Substitutions in a nanobody against a bacterial dienelactone hydrolase family protein

The target was a bacterial dienelactone hydrolase family protein: MEITTAWTTLDVDGQPMQAFTARPVAPGSFPGVVLLQEIFGVNDHIRDVAGRIAAEGKVVIAPDLYHRVEPGVSLGYEPADIARGKKLKATVTAEGFDADLAACLAWLDSDPGTRTGPRGCIGFCFGGHLAFRAAANPAIGATASFYGAGIPDWSPGGGPPTLTLAPRIRGRILCFFGGRDPSIPPEHVEAIRQALADAGVDYEVRVFPDAGHGFFCDRRSAYDPPAAAAAWQAVLGLFAELH

The starting nanobody, numbered sequentially, was: QVQLVETGGGLVQPGGSLRLSCTASGFSISDYDLRWVRQAPGKGLEWLSGIIGTGGFTTYADSVKGRFTISRDNAKNTLYLQMNSLQPDDTAVYFCAARLLSGLGGDEYDDVLEYWGQGTQVTVSS

The predicted pose of the binder on its target:
Amino acid sequence: MEITTAWTTLDVDGQPMQAFTARPVAPGSFPGVVLLQEIFGVNDHIRDVAGRIAAEGKVVIAPDLYHRVEPGVSLGYEPADIARGKKLKATVTAEGFDADLAACLAWLDSDPGTRTGPRGCIGFCFGGHLAFRAAANPAIGATASFYGAGIPDWSPGGGPPTLTLAPRIRGRILCFFGGRDPSIPPEHVEAIRQALADAGVDYEVRVFPDAGHGFFCDRRSAYDPPAAAAAWQAVLGLFAELH
Amino acid sequence: QVQLVETGGGLVQPGGSLRLSCTASGFSISDYDLRWVRQAPGKGLEWLSGIIGTGGFTTYADSVKGRFTISRDNAKNTLYLQMNSLQPDDTAVYFCAARLLSGLGGDEYDDVLEYWGQGTQVTVSS
Repeated sequence: MEITTAWTTLDVDGQPMQAFTARPVAPGSFPGVVLLQEIFGVNDHIRDVAGRIAAEGKVVIAPDLYHRVEPGVSLGYEPADIARGKKLKATVTAEGFDADLAACLAWLDSDPGTRTGPRGCIGFCFGGHLAFRAAANPAIGATASFYGAGIPDWSPGGGPPTLTLAPRIRGRILCFFGGRDPSIPPEHVEAIRQALADAGVDYEVRVFPDAGHGFFCDRRSAYDPPAAAAAWQAVLGLFAELH
Repeated sequence: QVQLVETGGGLVQPGGSLRLSCTASGFSISDYDLRWVRQAPGKGLEWLSGIIGTGGFTTYADSVKGRFTISRDNAKNTLYLQMNSLQPDDTAVYFCAARLLSGLGGDEYDDVLEYWGQGTQVTVSS
């Protein structure tokens, strides 16, 4: 579908947050999806992914999760970009993210081109970790979590690990991992699978044995075209269930 | 220096039990993901079980679920593997390993620091 993009500004507890939006130009209403960034900000890759989801008949919003410390971050993938992104990631808290997510959901609720119903959520790397957290929000009915490191180990800003939220997930969640991802060992993947199963969640955990960290990003050497294509088809099937 | 030492291996009859211990020196196991891995004769490494970080989530391979139990005692700086209902195909060298948690925020770009024990032989034979 032909799409249009724009930046909008949301109010989060009296502070501005920019968010990138992508939507079909066609008339009517479409399901809403929240897209969560990597450590690099809402960069070219994340904006491209927003457009790809919107082209499938969705209204997409991607919040600038760094808005409290440094608005407008858009990094590449050089070592200096990684170092800067890691410092910025360390400033994000669970409470701050929850407020940012709520603002995105409120924006989708108030938008006349966004269909009423459960929302989708998709995120990569840092955003994959946060997408797992977002899945615990009752407004989220469909979640795709890509290579979210540390889900069984920590939560943003401290406190219990994000995995402890699994019993709150009421929608469907797909978790994608690379089998050669040094940041996400097999015991982390198995802990995620066991927690989702124990909680009775409608889930799938999929491991691509030869893929590394960031296998979906076609701007990086880790890009794995067969894994990315398979994961994308699963995401399309997942988000087709949004009403 | 930094060291992991496995003990508790040996010869056991089918259906029997063993408890493996892995004692760390030079670092605190509470800051690490911990796991048991084995290598049967002529085979590659097989991951068996893990215990993750401060949250203490435990995981098991399907081949050992229900028979093996991983645990740790942070005060004794020791990881354990209780092995029950042992069968001849459980015969292997058993290793413990410790992987440093990747700091606050589980960062995909942190260096992985990992330590391995020398292994202990388990033989299941009648």

Every structure and binding outcome described here was predicted by computation rather than measured.

The nanobody variant S28→T/L100→P was predicted to improve binding greatly. Neither position, in CDR1 and CDR3 respectively, steadily touched the target before or after. Elsewhere, binder D33 gained packing against target D153, the backbone of binder S102 hydrogen-bonded to that aspartate, and binder R99 bonded to the target's S183 backbone. Proline may have organized CDR3, though the substitutions were not separated. This variant became the incumbent.

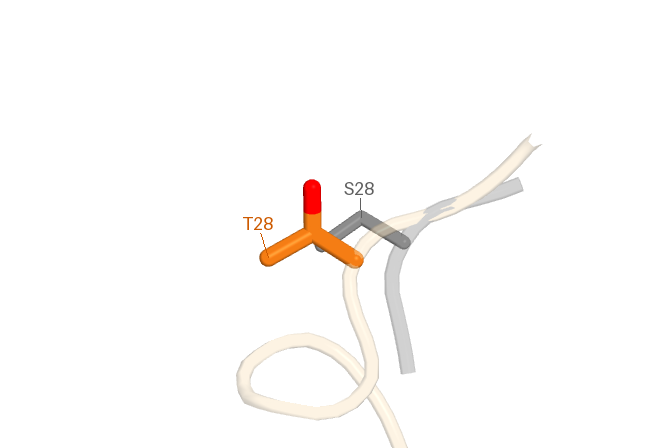
S28→T is shown with the old side chain gray and the new one orange; target residues, blue in close-ups, are too distant to appear here. The close-ups each come from a single predicted structure, whose polar contacts are dashed; the description keeps to bonds found in a majority of the models.

With R35→S/I52→L/S102→T, the modelled interaction became much weaker, and no reliable complex emerged. Binder R35 had formed a salt bridge with target E187, I52 had rested against target P152, E187 and H188, and S102 had engaged target D153 and W154. Removing the salt bridge was a plausible cause, but all three CDRs changed together.

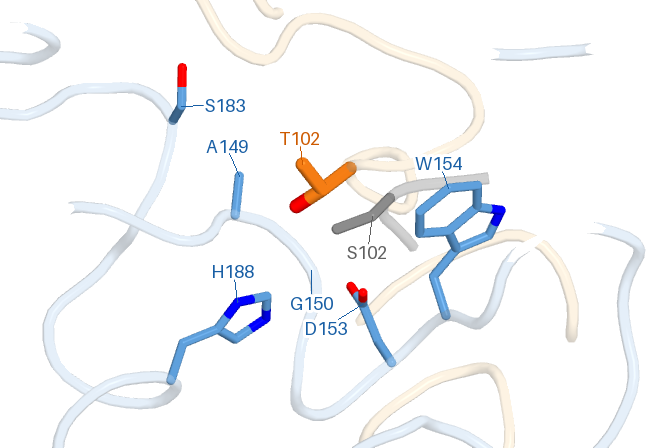
S102→T is shown near target D153, W154 and H188.

T59→S/G103→T was predicted to be deleterious. In CDR2, T59 had packed against target helix residues E190 and A191; serine kept E190 and hydrogen-bonded to the target's E187 backbone, but lost A191. In CDR3, threonine gave up glycine's glancing contact with target W154. The missing methyl group at 59 may have mattered more than the new bond.

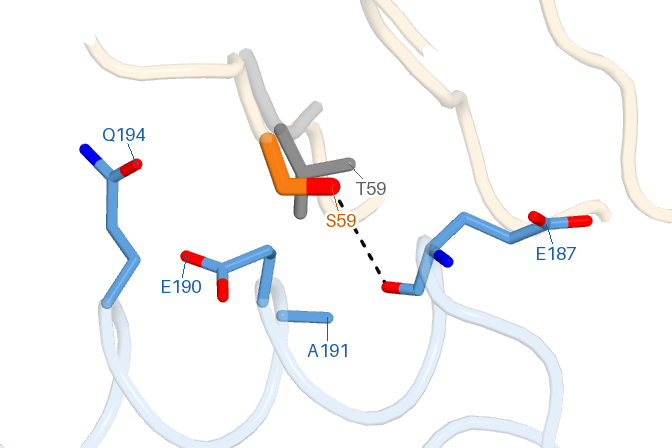
T59→S is shown beside target E187, E190 and A191.

D33→Y/L101→N was expected to be a far weaker binder and could not be placed confidently. Both original residues had lain against target D153, and D33 had also hydrogen-bonded to target H188. Tyrosine may have been too bulky for that space.

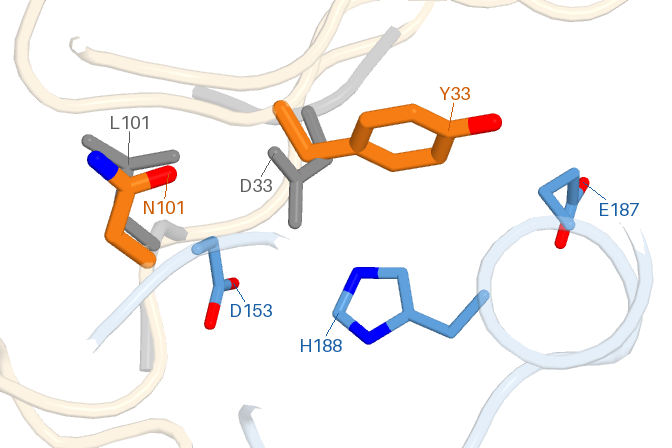
D33→Y/L101→N is shown with target D153, E187 and H188.

D33→R/R99→V/Y109→N was predicted to impair binding severely, leaving no dependable binding geometry. In CDR3, R99 had bonded to the backbone of target P182 and S183 and leaned on P185. Binder Y109 had nestled among target I39, F40, I82, H213 and R220, hydrogen-bonding to the arginine. The shorter replacements presumably could not do these jobs, while position 33 again became bulkier.

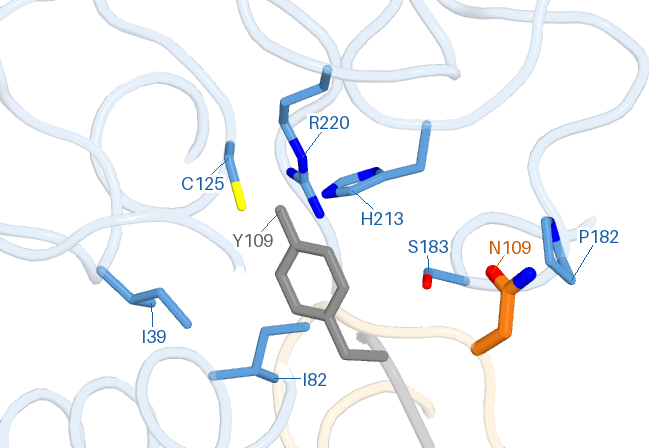
Y109→N is shown among target I39, I82, H213 and R220.

For F57→Y/P100→L, the predicted effect was strongly deleterious. Binder residue 57, in CDR2, moved from target L163 and T164 to A191. The restored leucine made no lasting contact, but binder D33 and L101 lost their packing on target D153, and S102 its packing on target W154. This fitted an indirect role for proline, without excluding harm from the tyrosine.

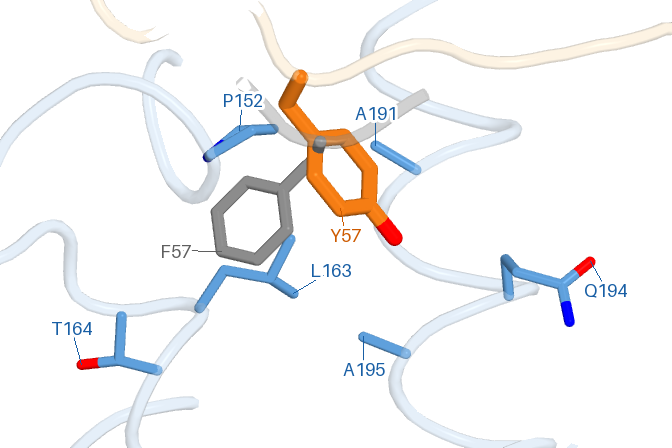
F57→Y is shown near target L163, T164 and A191.

D33→T/R99→E made the modelled interaction far weaker, with no convincing placement on the target. Glutamate cannot donate hydrogen bonds to backbone carbonyls as arginine does, and its charge probably suited this acidic surface poorly. The threonine's share was unclear.

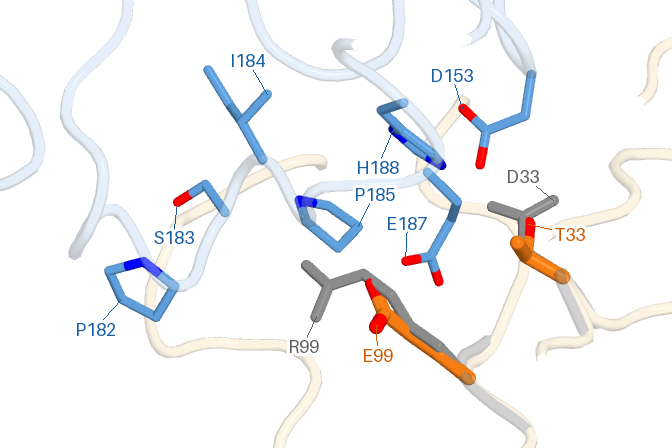
D33→T/R99→E is laid onto the incumbent's pose, near target D153, P182, S183 and H188.

D33→N/I52→L/Y109→D was predicted to be highly deleterious, and its position on the target was uncertain. A small, charged aspartate seemed a poor replacement for a ring lodged against target I39, F40 and I82. Altered branching at binder position 52, against target P152, may also have contributed.

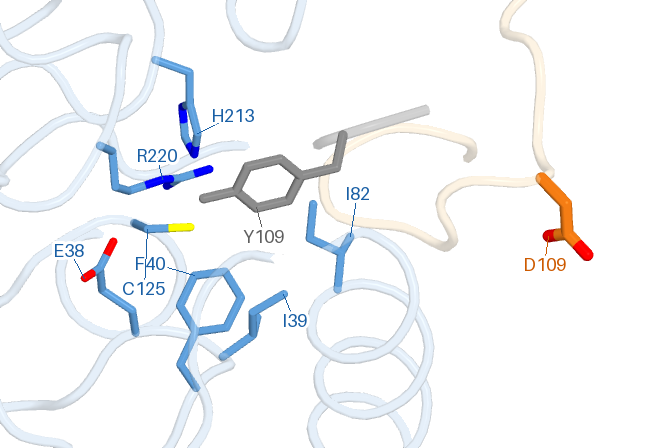
Y109→D is superimposed on the incumbent's pose, among target I39, F40, I82 and R220.

T59→I/G103→M was expected to bind much more weakly and yielded no trustworthy complex. The original residues had packed against target E190 and A191 and grazed target W154, respectively. Those contacts did not explain so large a loss, although CDR3 may have needed glycine's backbone freedom.

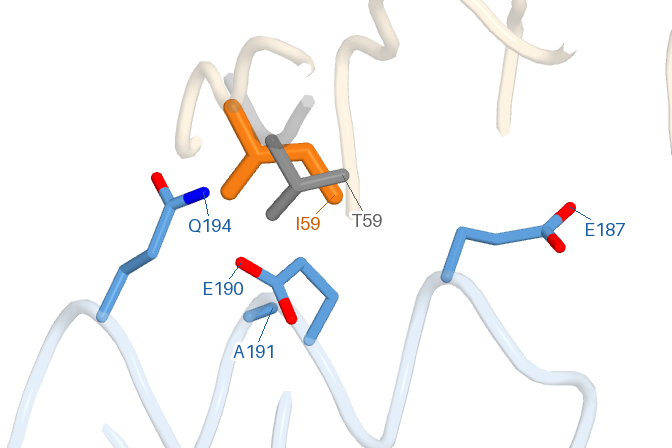
T59→I is shown beside target E190, A191 and Q194.

I52→V/S102→N/G103→E was predicted to impair binding. Valine retained isoleucine's partners, but asparagine lost serine's hydrogen bonds to target D153, and glutamate only brushed target G150. The nanobody shifted, breaking the salt bridge from its E108 to target K89 and separating its Y109 from target I39. The contacts thus pointed more toward the CDR3 substitutions than the valine.

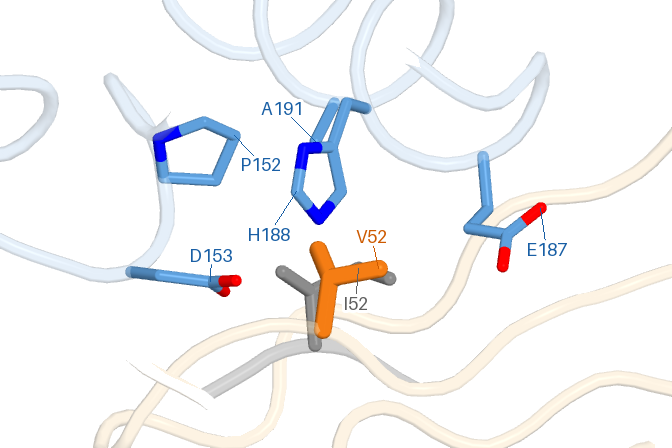
I52→V is shown against target P152, E187 and H188.

The modelled interaction weakened with G106→L/E108→Y, both in CDR3. Leucine found no steady partner where glycine had skimmed target S183. Tyrosine kept target H213 and made a backbone hydrogen bond to S183, but forfeited the K89 salt bridge and the packing on C125 and A149. Binder S102 also came away from target W154. The glutamate's charge was probably useful.

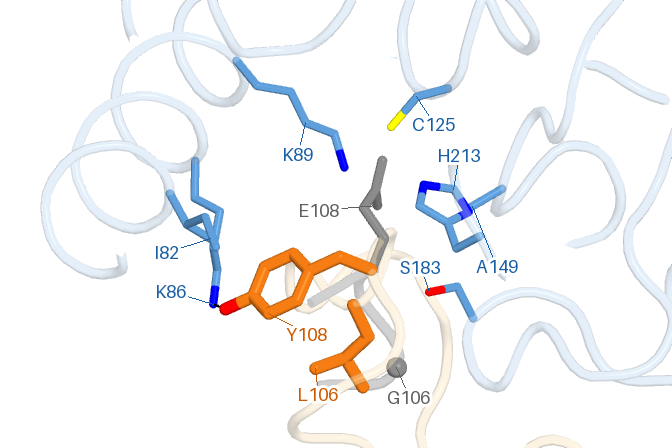
G106→L/E108→Y is shown with target K89, C125, S183 and H213.

D33→N/L101→P was predicted to be neutral, so the incumbent stayed. Asparagine hydrogen-bonded to target D153 instead of H188 and removed a close pairing of negative charges, while proline made only marginal contact with D153. Gains and losses may have cancelled. This tolerance suggested that the earlier D33→N/I52→L/Y109→D variant had suffered mainly from its other substitutions.

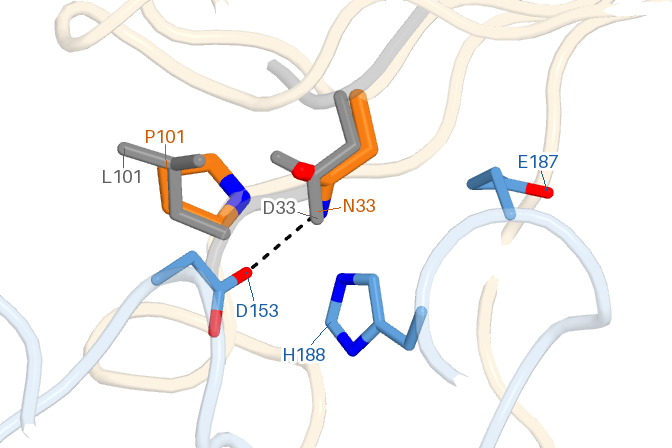
D33→N/L101→P is shown near target D153, E187 and H188.

T58→E/S102→Y/Y109→S was expected to be a weaker binder. CDR2 position 58 still only grazed target Q194. The new Y102 hydrogen-bonded to target K89 and packed against A149, G150 and W154, but S109 lost the extensive contacts of the old ring. The salt bridges from binder E108 and D110 to target K89 and K86 also disappeared. Apparently the added contacts could not compensate.

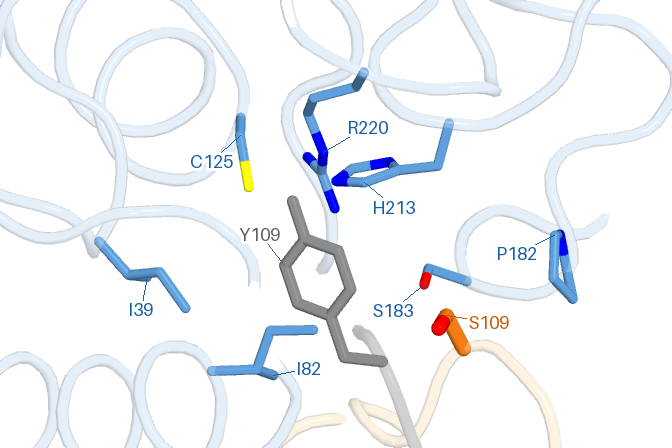
Y109→S is shown among target I39, I82, H213 and R220.

D33→Y/L101→K was predicted to impair binding sharply, and no credible arrangement was found. Lysine could in principle complement target D153, yet the outcome matched that of the earlier Y33 variant, again suggesting too little room for a ring beside target D153 and H188.

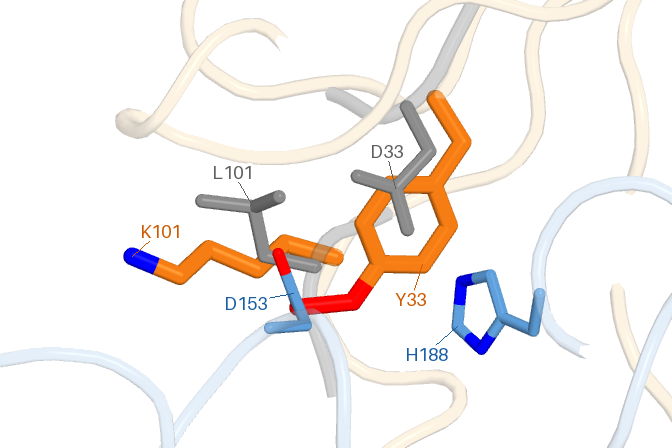
D33→Y/L101→K is shown beside target D153 and H188.

G103→F/E108→Q left the modelled interaction much weaker. Phenylalanine settled against target W154, while binder S102 lost that contact. Glutamine, nearly glutamate's shape but uncharged, kept target H213 and made a backbone bond to S183, yet lost K89, C125 and A149. Losing either the charge or the glycine could have been responsible.

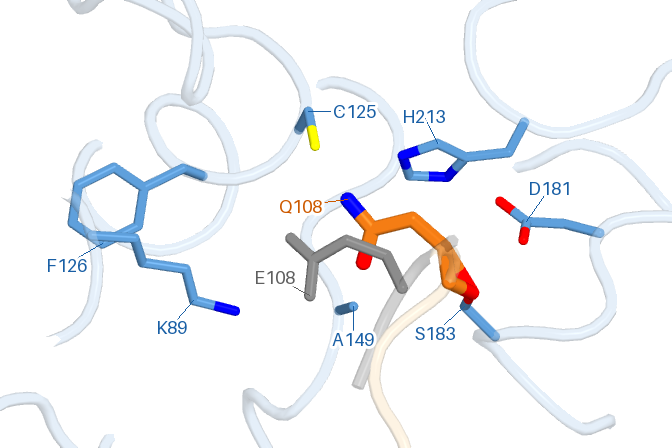
E108→Q is shown with target K89, C125, A149 and H213.

F57→I/T59→I/L104→K was predicted to be strongly beneficial and became the incumbent. I57 left target L163 and T164 for a light touch on P152, I59 kept the packing on target E190 and A191, and K104 in CDR3 had no steady partner. Framework W47 gained a hydrogen bond to target E187, as it had in some weaker variants, and binder V112 met target P182. Meanwhile, binder D33 and L101 stopped packing on target D153, D33 approached the like charge of target E187, and R99 lost its bond to target S183. These contacts did not readily explain the gain. Isoleucine was evidently acceptable at 59 here, which cast suspicion on methionine in T59→I/G103→M.

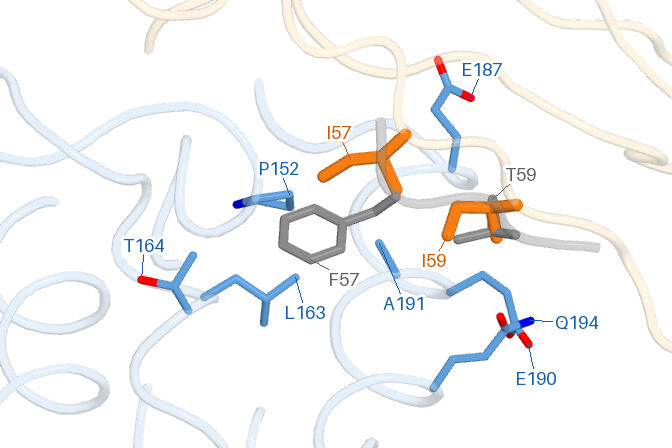
F57→I/T59→I is shown near target P152, L163, E190 and A191.

The best design overall, expected to be a far stronger binder than the start, carried S28→T/F57→I/T59→I/L100→P/L104→K and had a confidently modelled interface: QVQLVETGGGLVQPGGSLRLSCTASGFTISDYDLRWVRQAPGKGLEWLSGIIGTGGITIYADSVKGRFTISRDNAKNTLYLQMNSLQPDDTAVYFCAARPLSGKGGDEYDDVLEYWGQGTQVTVSS

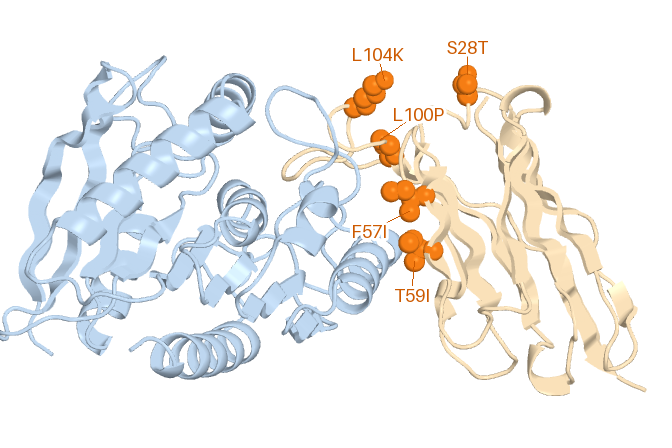
The whole final complex is shown with the target pale blue, the binder pale orange and side chains that differ from the start as orange spheres.

Taken together, the predictions favored a CDR3 with tyrosine at 109 against target I39, F40, I82, H213 and R220, and acidic residues at 108 and 110 facing target K89 and K86. They also favored arginine at 99 for the target's P182 backbone and serine at 102 for target D153 and W154. Along the target helix bearing E187, H188, E190 and A191, the preferred binder offered a positive R35, an aromatic W47 and aliphatic side chains at 52 and 59. Its framework added a salt bridge from D62 to target R193 and a backbone bond from Y60 to target Q194.

Binder T28, I57, P100 and K104 accompanied predicted gains despite little or no direct contact. The models disfavored variants that put bulk at 33, replaced G103, neutralized E108, or removed R35, R99 or Y109. Because substitutions always came in groups, each of these single-position preferences remained an inference.